# Designing a minibinder against a WGR domain-containing protein

The target is a WGR domain-containing protein, with this sequence: MSGFWNYRVIYCEGKDNESALYQIHEVEYNINGKVTNWSETGAAPFGHTIEELQADSDRLKSAFEKPVLKVVRKQRGYELVEVETGEEAYAEPPTALKG

The starting minibinder is: SEAAIRAAVREQARRLKRAVRYALEGKSEADIEAAGRAFRKVRGVATNPSLSLREIAERLERLRREAEGNGELIEPVRKNFRHFFEIALRILRQ

None of these binders has been made or tested; every structure and outcome here is computed.

## 1. Y22F+N80L+H83Q

What happens with Y22F in the binder's first helix and N80L+H83Q in its fourth? Predicted affinity falls. Binder Tyr22 and His83 hydrogen-bond to target Asp56 and His48 respectively, while Asn80 only grazes His48. Phenylalanine lacks tyrosine's hydroxyl, which may matter, but the variant cannot be placed reliably and no swap can be singled out.

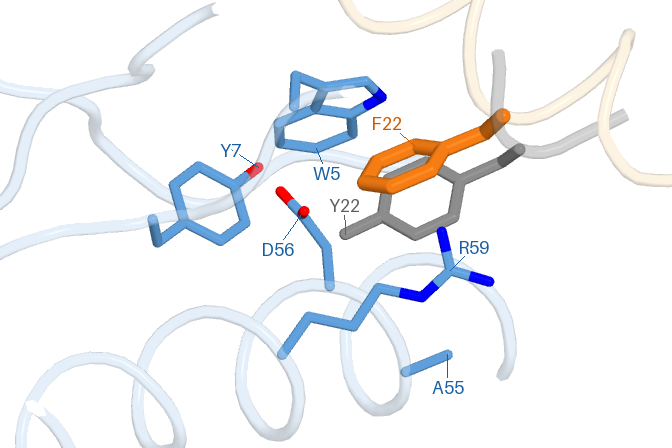
Y22F near target Trp5, Asp56 and Arg59, with the old side chain gray, the new one orange and target residues blue. These views use one predicted model apiece and draw its polar contacts as dashes; a bond that most other predictions lack is treated as absent in the text.

## 2. G36I+N80V

How does G36I+N80V, in helices 2 and 4, compare? It scores below the starting design. Binder Gly36 has no lasting target contact and Asn80 hardly any, so lost contacts explain little. Both replacements are β-branched and might strain their helices, but the modelled complex is too uncertain to tell.

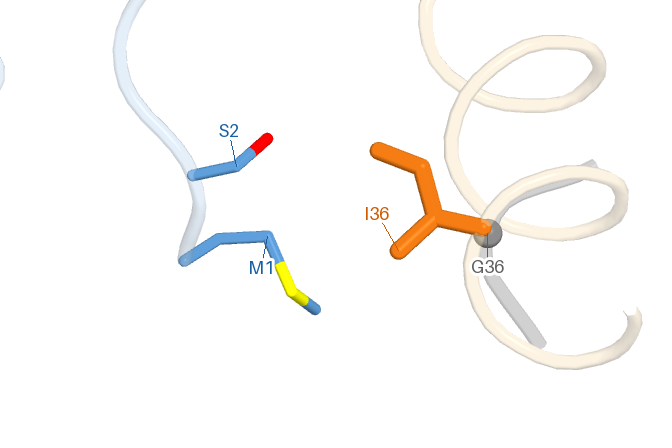
G36I with target Met1 and Ser2.

## 3. K17R

What does K17R do in helix 1? The design ranks lower. Binder Lys17 forms a salt bridge with target Glu28. Arginine retains the charge, yet no dependable binding arrangement emerges, and the contacts do not say why.

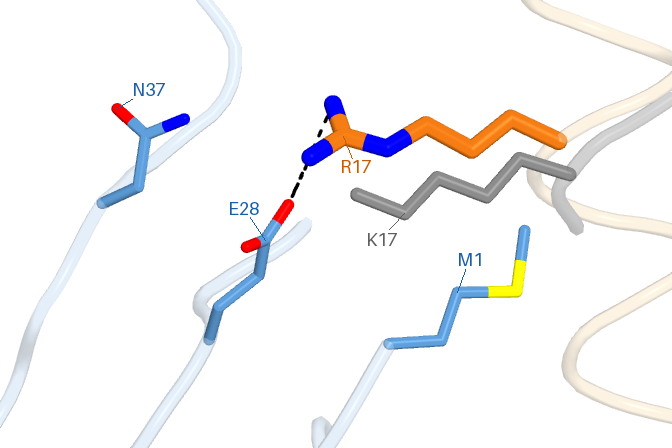
K17R with target Met1, Glu28 and Asn37.

## 4. I32W

And I32W, in helix 2? Predicted affinity rises, making this the working design. Binder Ile32 makes no consistent contact, whereas Trp32 lies against target Met1, Ser2 and Gly3, and binder Arg21 now meets Met1 too. The broad indole ring probably helps by covering an N-terminal stretch that isoleucine cannot reach.

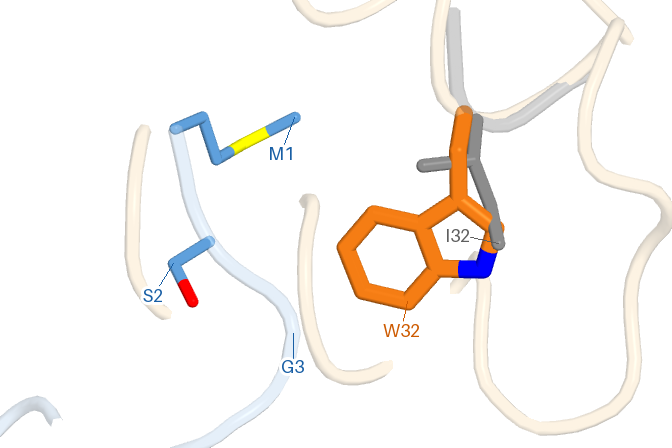
I32W with target Met1, Ser2 and Gly3.

## 5. R18F+F39R

Where does R18F+F39R, in helices 1 and 2, leave us? Far below the working design, with no trustworthy placement. Binder Arg18 bridges to target Glu26 and Asp56, hydrogen-bonds to Tyr7 and the Ala44 backbone, and leans on Phe46. Phenylalanine cannot supply those polar bonds. Meanwhile, F39R puts a charge where the binder's ring touches target Met1, so either swap could be costly.

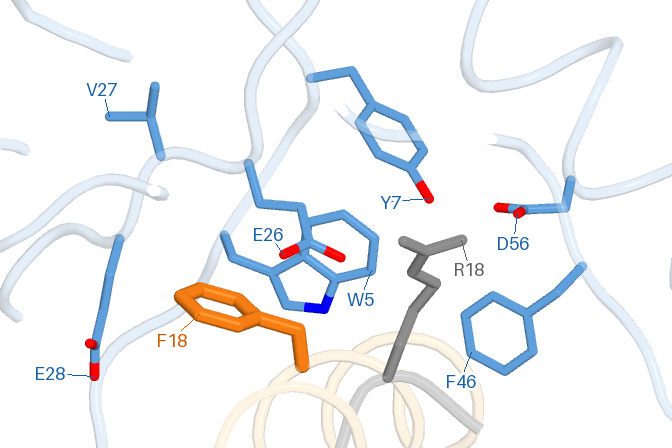
R18F with target Tyr7, Glu26, Phe46 and Asp56.

## 6. L24I

How does L24I, late in helix 1, fare? Predicted affinity falls. Binder Leu24 brushes target Met1, while Ile24 holds no stable contact. Binder Arg21 also loses Met1, and Trp32 loses Met1 and Gly3. In this setting, moving a methyl branch seems to unsettle the fit around the target's N-terminus.

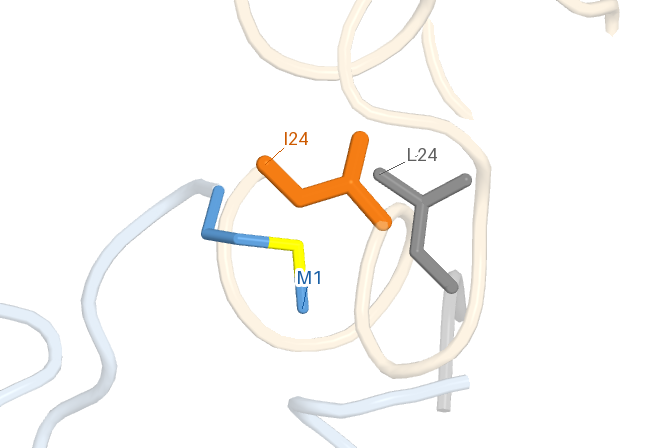
L24I with target Met1.

## 7. N80Y

What about N80Y, in helix 4? It ranks much lower than the working design. Binder Asn80 only skims target His48, so there is little contact to lose. With the larger tyrosine, the binder's position becomes uncertain, and the contacts leave the drop unexplained.

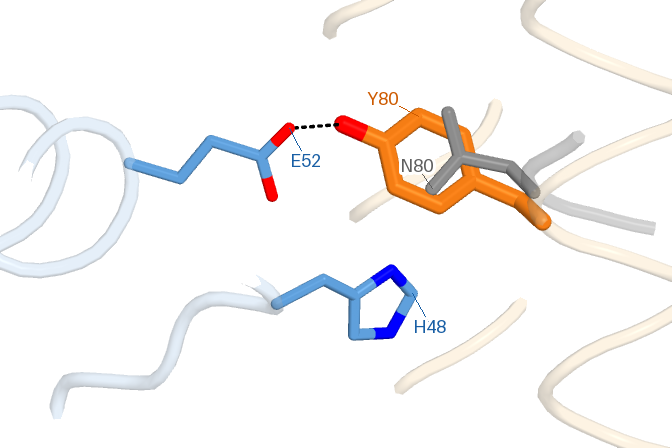
N80Y with target His48 and Glu52.

## 8. R15G+E25R

What follows from R15G in helix 1 and E25R in the loop after it? Predicted affinity falls sharply, and no clear binding mode remains. Binder Arg15 rests on target Phe46, and Glu25 pairs with target Arg59. Glycine removes a side chain and tends to loosen helices, while Arg25 would face a like charge. Both are plausible causes.

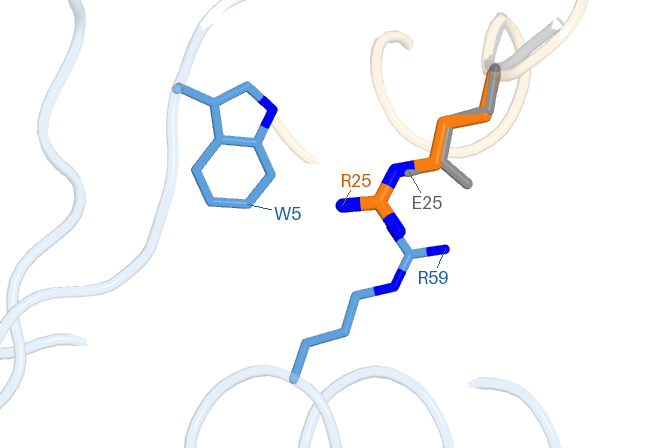
E25R, laid onto the earlier design's pose, with target Trp5 and Arg59.

## 9. R40F

How does the design respond to R40F in helix 2? It scores well below the working design. Binder Arg40 has only a glancing contact with target Met1, and the variant yields no reliable complex. The contacts offer no explanation, though they show that a marginal residue is not necessarily free to change.

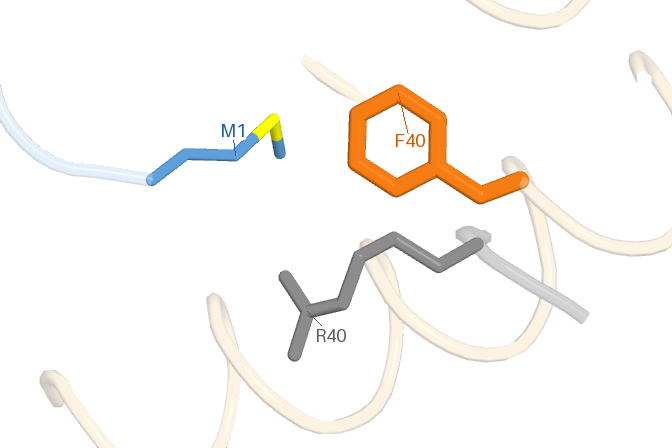
R40F with target Met1.

## 10. R21E

What is the effect of R21E in helix 1? Predicted affinity drops steeply. Binder Arg21 lies along target Met1 and Trp5 and forms salt bridges with Glu26 and Glu28. Glutamate would bring a negative charge to this acidic pair, and repulsion is the likely reason the variant finds no settled position.

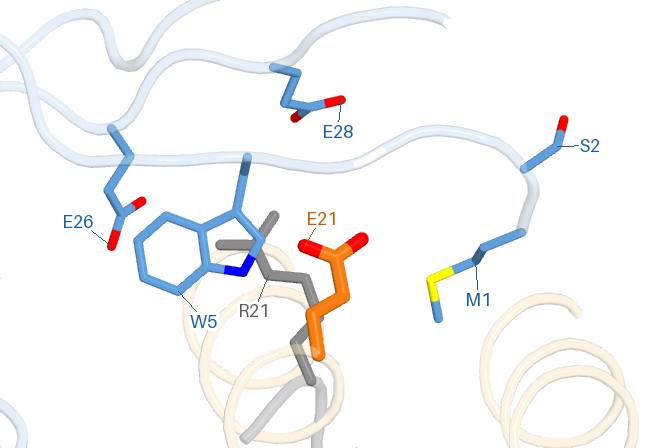
R21E with target Met1, Trp5, Glu26 and Glu28.

## 11. Y22D

How does Y22D, in the same helix, rank? Far lower, without a credible bound arrangement. In the working design, binder Tyr22 nestles against target Trp5, Asp56 and Arg59 and hydrogen-bonds to Tyr7 and Asp56. Aspartate is probably too short to fill that space, and it carries the same charge as Asp56.

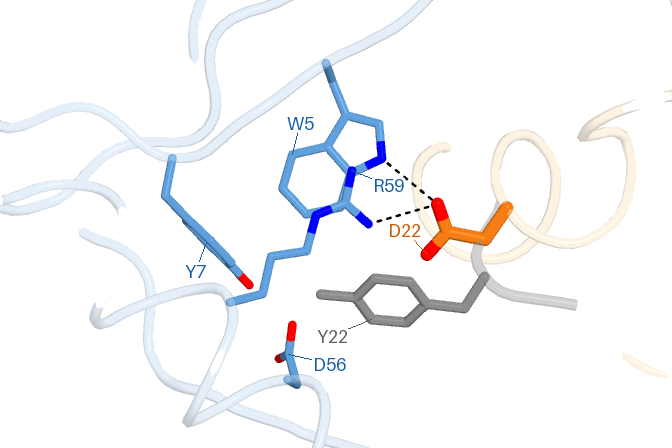
Y22D with target Trp5, Tyr7, Asp56 and Arg59.

## 12. R15I+R18F

What comes of R15I+R18F, a turn apart in helix 1? A large fall in predicted affinity, and an unresolved placement. Both binder arginines touch target Phe46, and Arg18 also bonds to Tyr7, Glu26, Ala44 and Asp56. Hydrophobic replacements might suit Phe46, but would leave those polar groups without this partner.

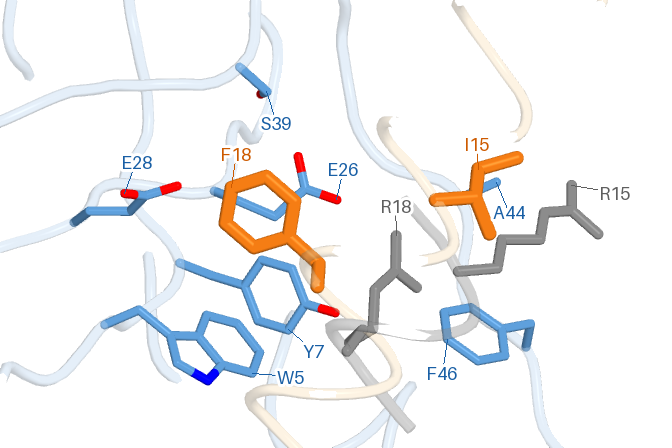
R15I+R18F with target Tyr7, Glu26, Ala44 and Phe46.

## 13. K17R+R21K+N80Y

What happens when K17R+R21K in helix 1 joins N80Y in helix 4? The combination ranks higher and becomes the working design. Binder Arg17 keeps the salt bridge to target Glu28 and adds contact with Met1. Lys21 preserves the bridges to Glu26 and Glu28 and its contact with Met1 and Trp5, and now also lies against Glu28. Tyr80 settles beside target His48 and reaches Glu52 with a hydrogen bond. Elsewhere, binder Arg18 presses against target Glu26, and binder Glu25 hydrogen-bonds to target Trp5.

K17R and N80Y each ranked lower alone, so their effects appear to depend on the surrounding sequence. R21K has not been tried alone and cannot claim the credit.

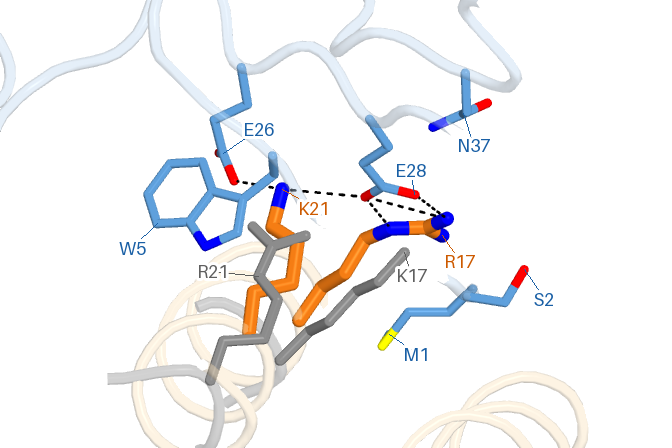
K17R+R21K with target Met1, Trp5, Glu26 and Glu28.

## 14. Y22R+E33M

Where does Y22R+E33M, in helices 1 and 2, land? It scores far below the working design, and its docking is doubtful. Binder Glu33 has no regular target partner, but Tyr22 sits among target Trp5, Asp56 and Arg59. Arginine could in principle pair with Asp56, yet it lacks the aromatic ring and might repel Arg59. A cost from E33M cannot be excluded.

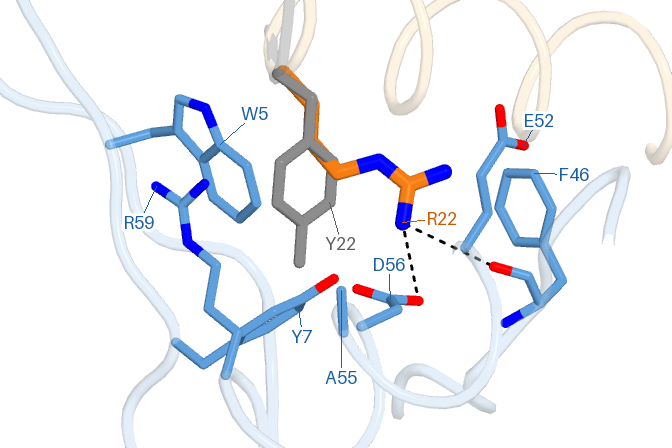
Y22R with target Trp5, Asp56 and Arg59.

## 15. K21R+W32I+R40E

What if K21R in helix 1 accompanies W32I+R40E in helix 2? Predicted affinity falls a long way, leaving no well-defined complex. K21R restores the binder's original cation at target Glu26 and Glu28. W32I removes the ring covering target Met1, Ser2 and Gly3, and R40E reverses a charge at the fringe of Met1. Step 4 suggests that losing tryptophan contributes, but the shares are unknown.

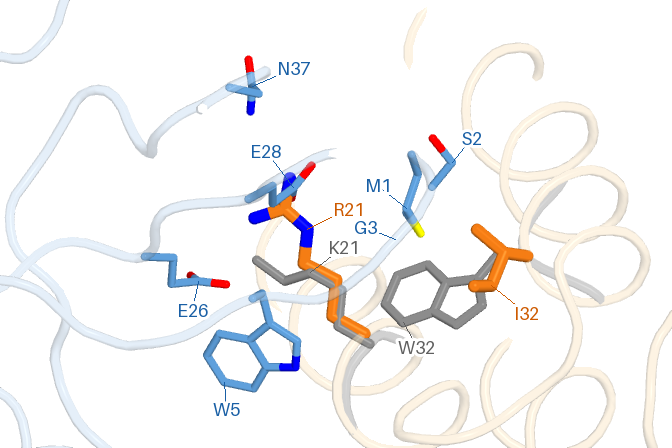
K21R+W32I, laid onto the earlier design's pose, with target Met1, Ser2, Gly3, Glu26 and Glu28.

## 16. R18L+Y22L

How does helix 1 take R18L+Y22L? The design ranks much lower and cannot be positioned with confidence. Binder Arg18 and Tyr22 both bond to target Asp56, and Arg18 also engages Tyr7, Glu26 and the Ala44 backbone. Leucine favors helices, but its side chain has neither charge nor hydrogen-bond donors, which this patch appears to need.

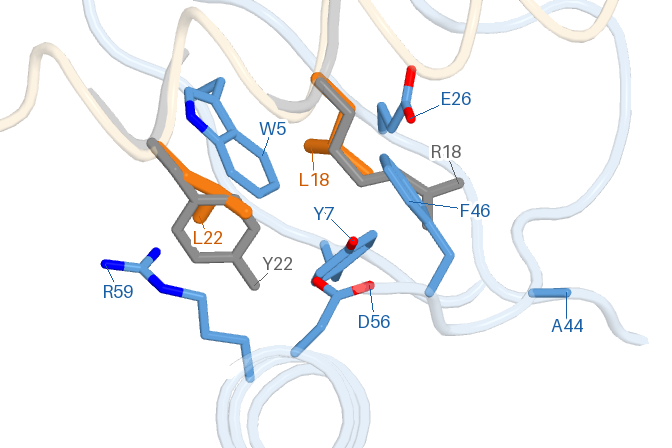
R18L+Y22L with target Tyr7, Glu26, Ala44, Asp56 and Arg59.

## 17. R15Y+R18F+E25R

And R15Y+R18F+E25R, along helix 1 and the following loop? Predicted affinity falls heavily, with no convincing placement. Binder Arg15 gives way to a ring near target Phe46, and Arg18's polar network loses its donor. Binder Glu25, which bonds to target Trp5 and Arg59, changes sign. Lost charge pairing is a reasonable reading, though the swaps cannot be separated.

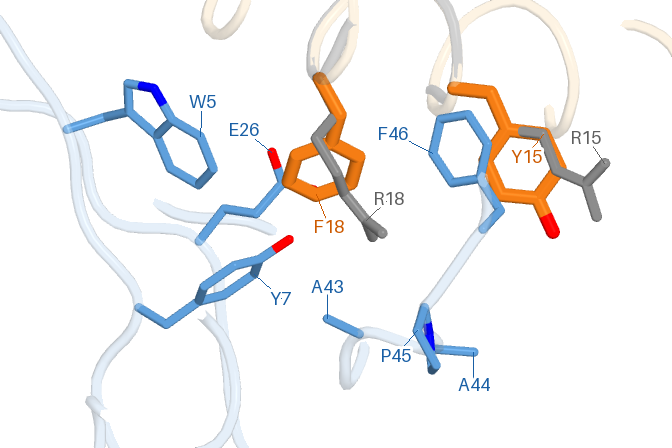
R15Y+R18F, laid onto the earlier design's pose, with target Tyr7, Glu26, Ala44 and Phe46.

## 18. L24I+H83L

What does L24I+H83L, in helices 1 and 4, bring? Predicted affinity rises sharply, and this becomes the working design. Where binder Leu24 scarcely reaches target Met1, Ile24 fits against Met1, Ser2 and Gly3. Leu83 keeps the contact His83 had with target His48. Binder Trp32 gives up target Met1 but gains Ile31 and Leu97, and binder Glu29 also meets Ile31. Binder Glu25 loses its hydrogen bond to target Trp5.

Broader nonpolar contact may explain the gain. L24I ranked lower in step 6, but both the background and the accompanying swap differ here, so neither change earns sole credit.

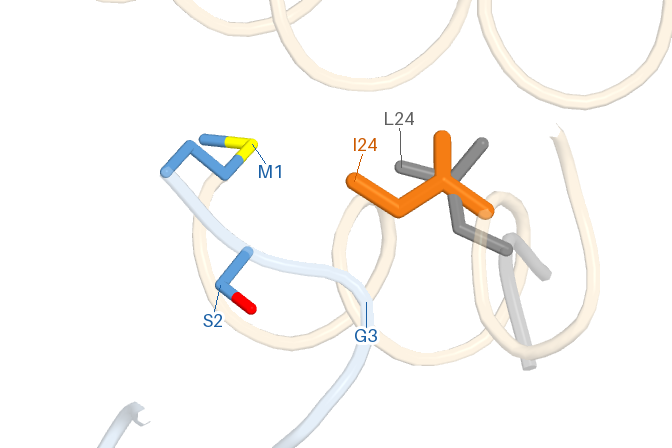
L24I with target Met1, Ser2 and Gly3.

## 19. E29Q

What does E29Q do in helix 2? It scores below the working design, and is dropped. Binder Glu29 rests against target Ile31, whereas Gln29 only grazes Met1 and Ser2. Binder Glu25 regains its bond to target Trp5, but binder Arg17, Val20 and Lys21 all lose Met1. Glu29 has no salt bridge with the target, so its charge may help indirectly, by maintaining the local arrangement.

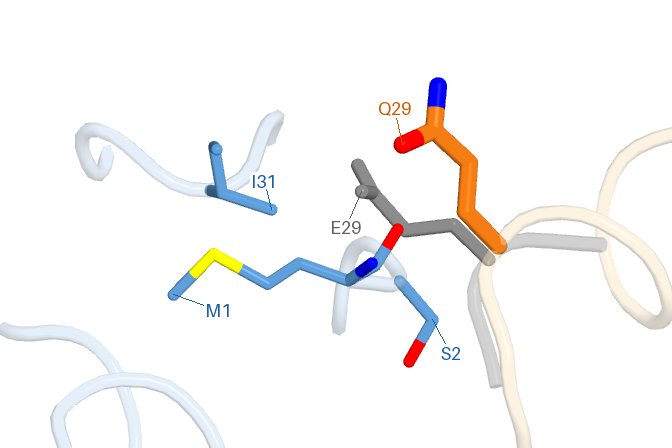
E29Q with target Met1, Ser2 and Ile31.

## What this target wants from a binder

The best design comes from step 18 and carries K17R+R21K+L24I+I32W+N80Y+H83L. It ranks far above the start, with a confidently predicted interface.

Its sequence is: SEAAIRAAVREQARRLRRAVKYAIEGKSEADWEAAGRAFRKVRGVATNPSLSLREIAERLERLRREAEGNGELIEPVRKYFRLFFEIALRILRQ

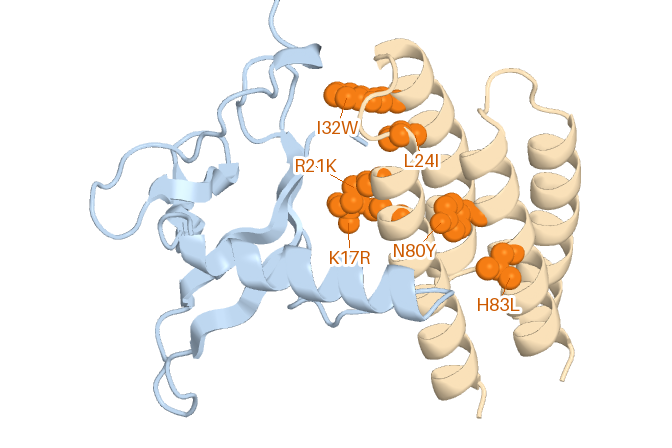
The whole final complex, with the target pale blue, the binder pale orange and side chains that differ from the start as orange spheres.

The predictions favor a positively charged face on helix 1, with binder Arg17 and Lys21 at target Glu28, and Lys21 and Arg18 at Glu26. Arg18 also ties together target Tyr7, Ala44 and Asp56, while Arg15 leans on Phe46. Binder position 22 appears to want tyrosine, with its ring against target Trp5 and its hydroxyl at Asp56. Position 25 suits an acid facing target Arg59.

Around the target's N-terminus, the models favor nonpolar cover from binder Val20, Ile24, Phe39 and the large ring of Trp32, which joins Glu29 at target Ile31. On helix 4, Tyr80 and Leu83 meet target His48, and Tyr80 bonds to Glu52.

The predictions argue against an acid at binder position 21 or 22, phenylalanine at 40 and glutamine at 29. Hydrophobic residues at 18 and arginine at 25 also fare poorly, though they were only tried alongside other swaps. Arg17, Ile24 and Tyr80 are favored only in combination, so they are best judged together with the sequence around them.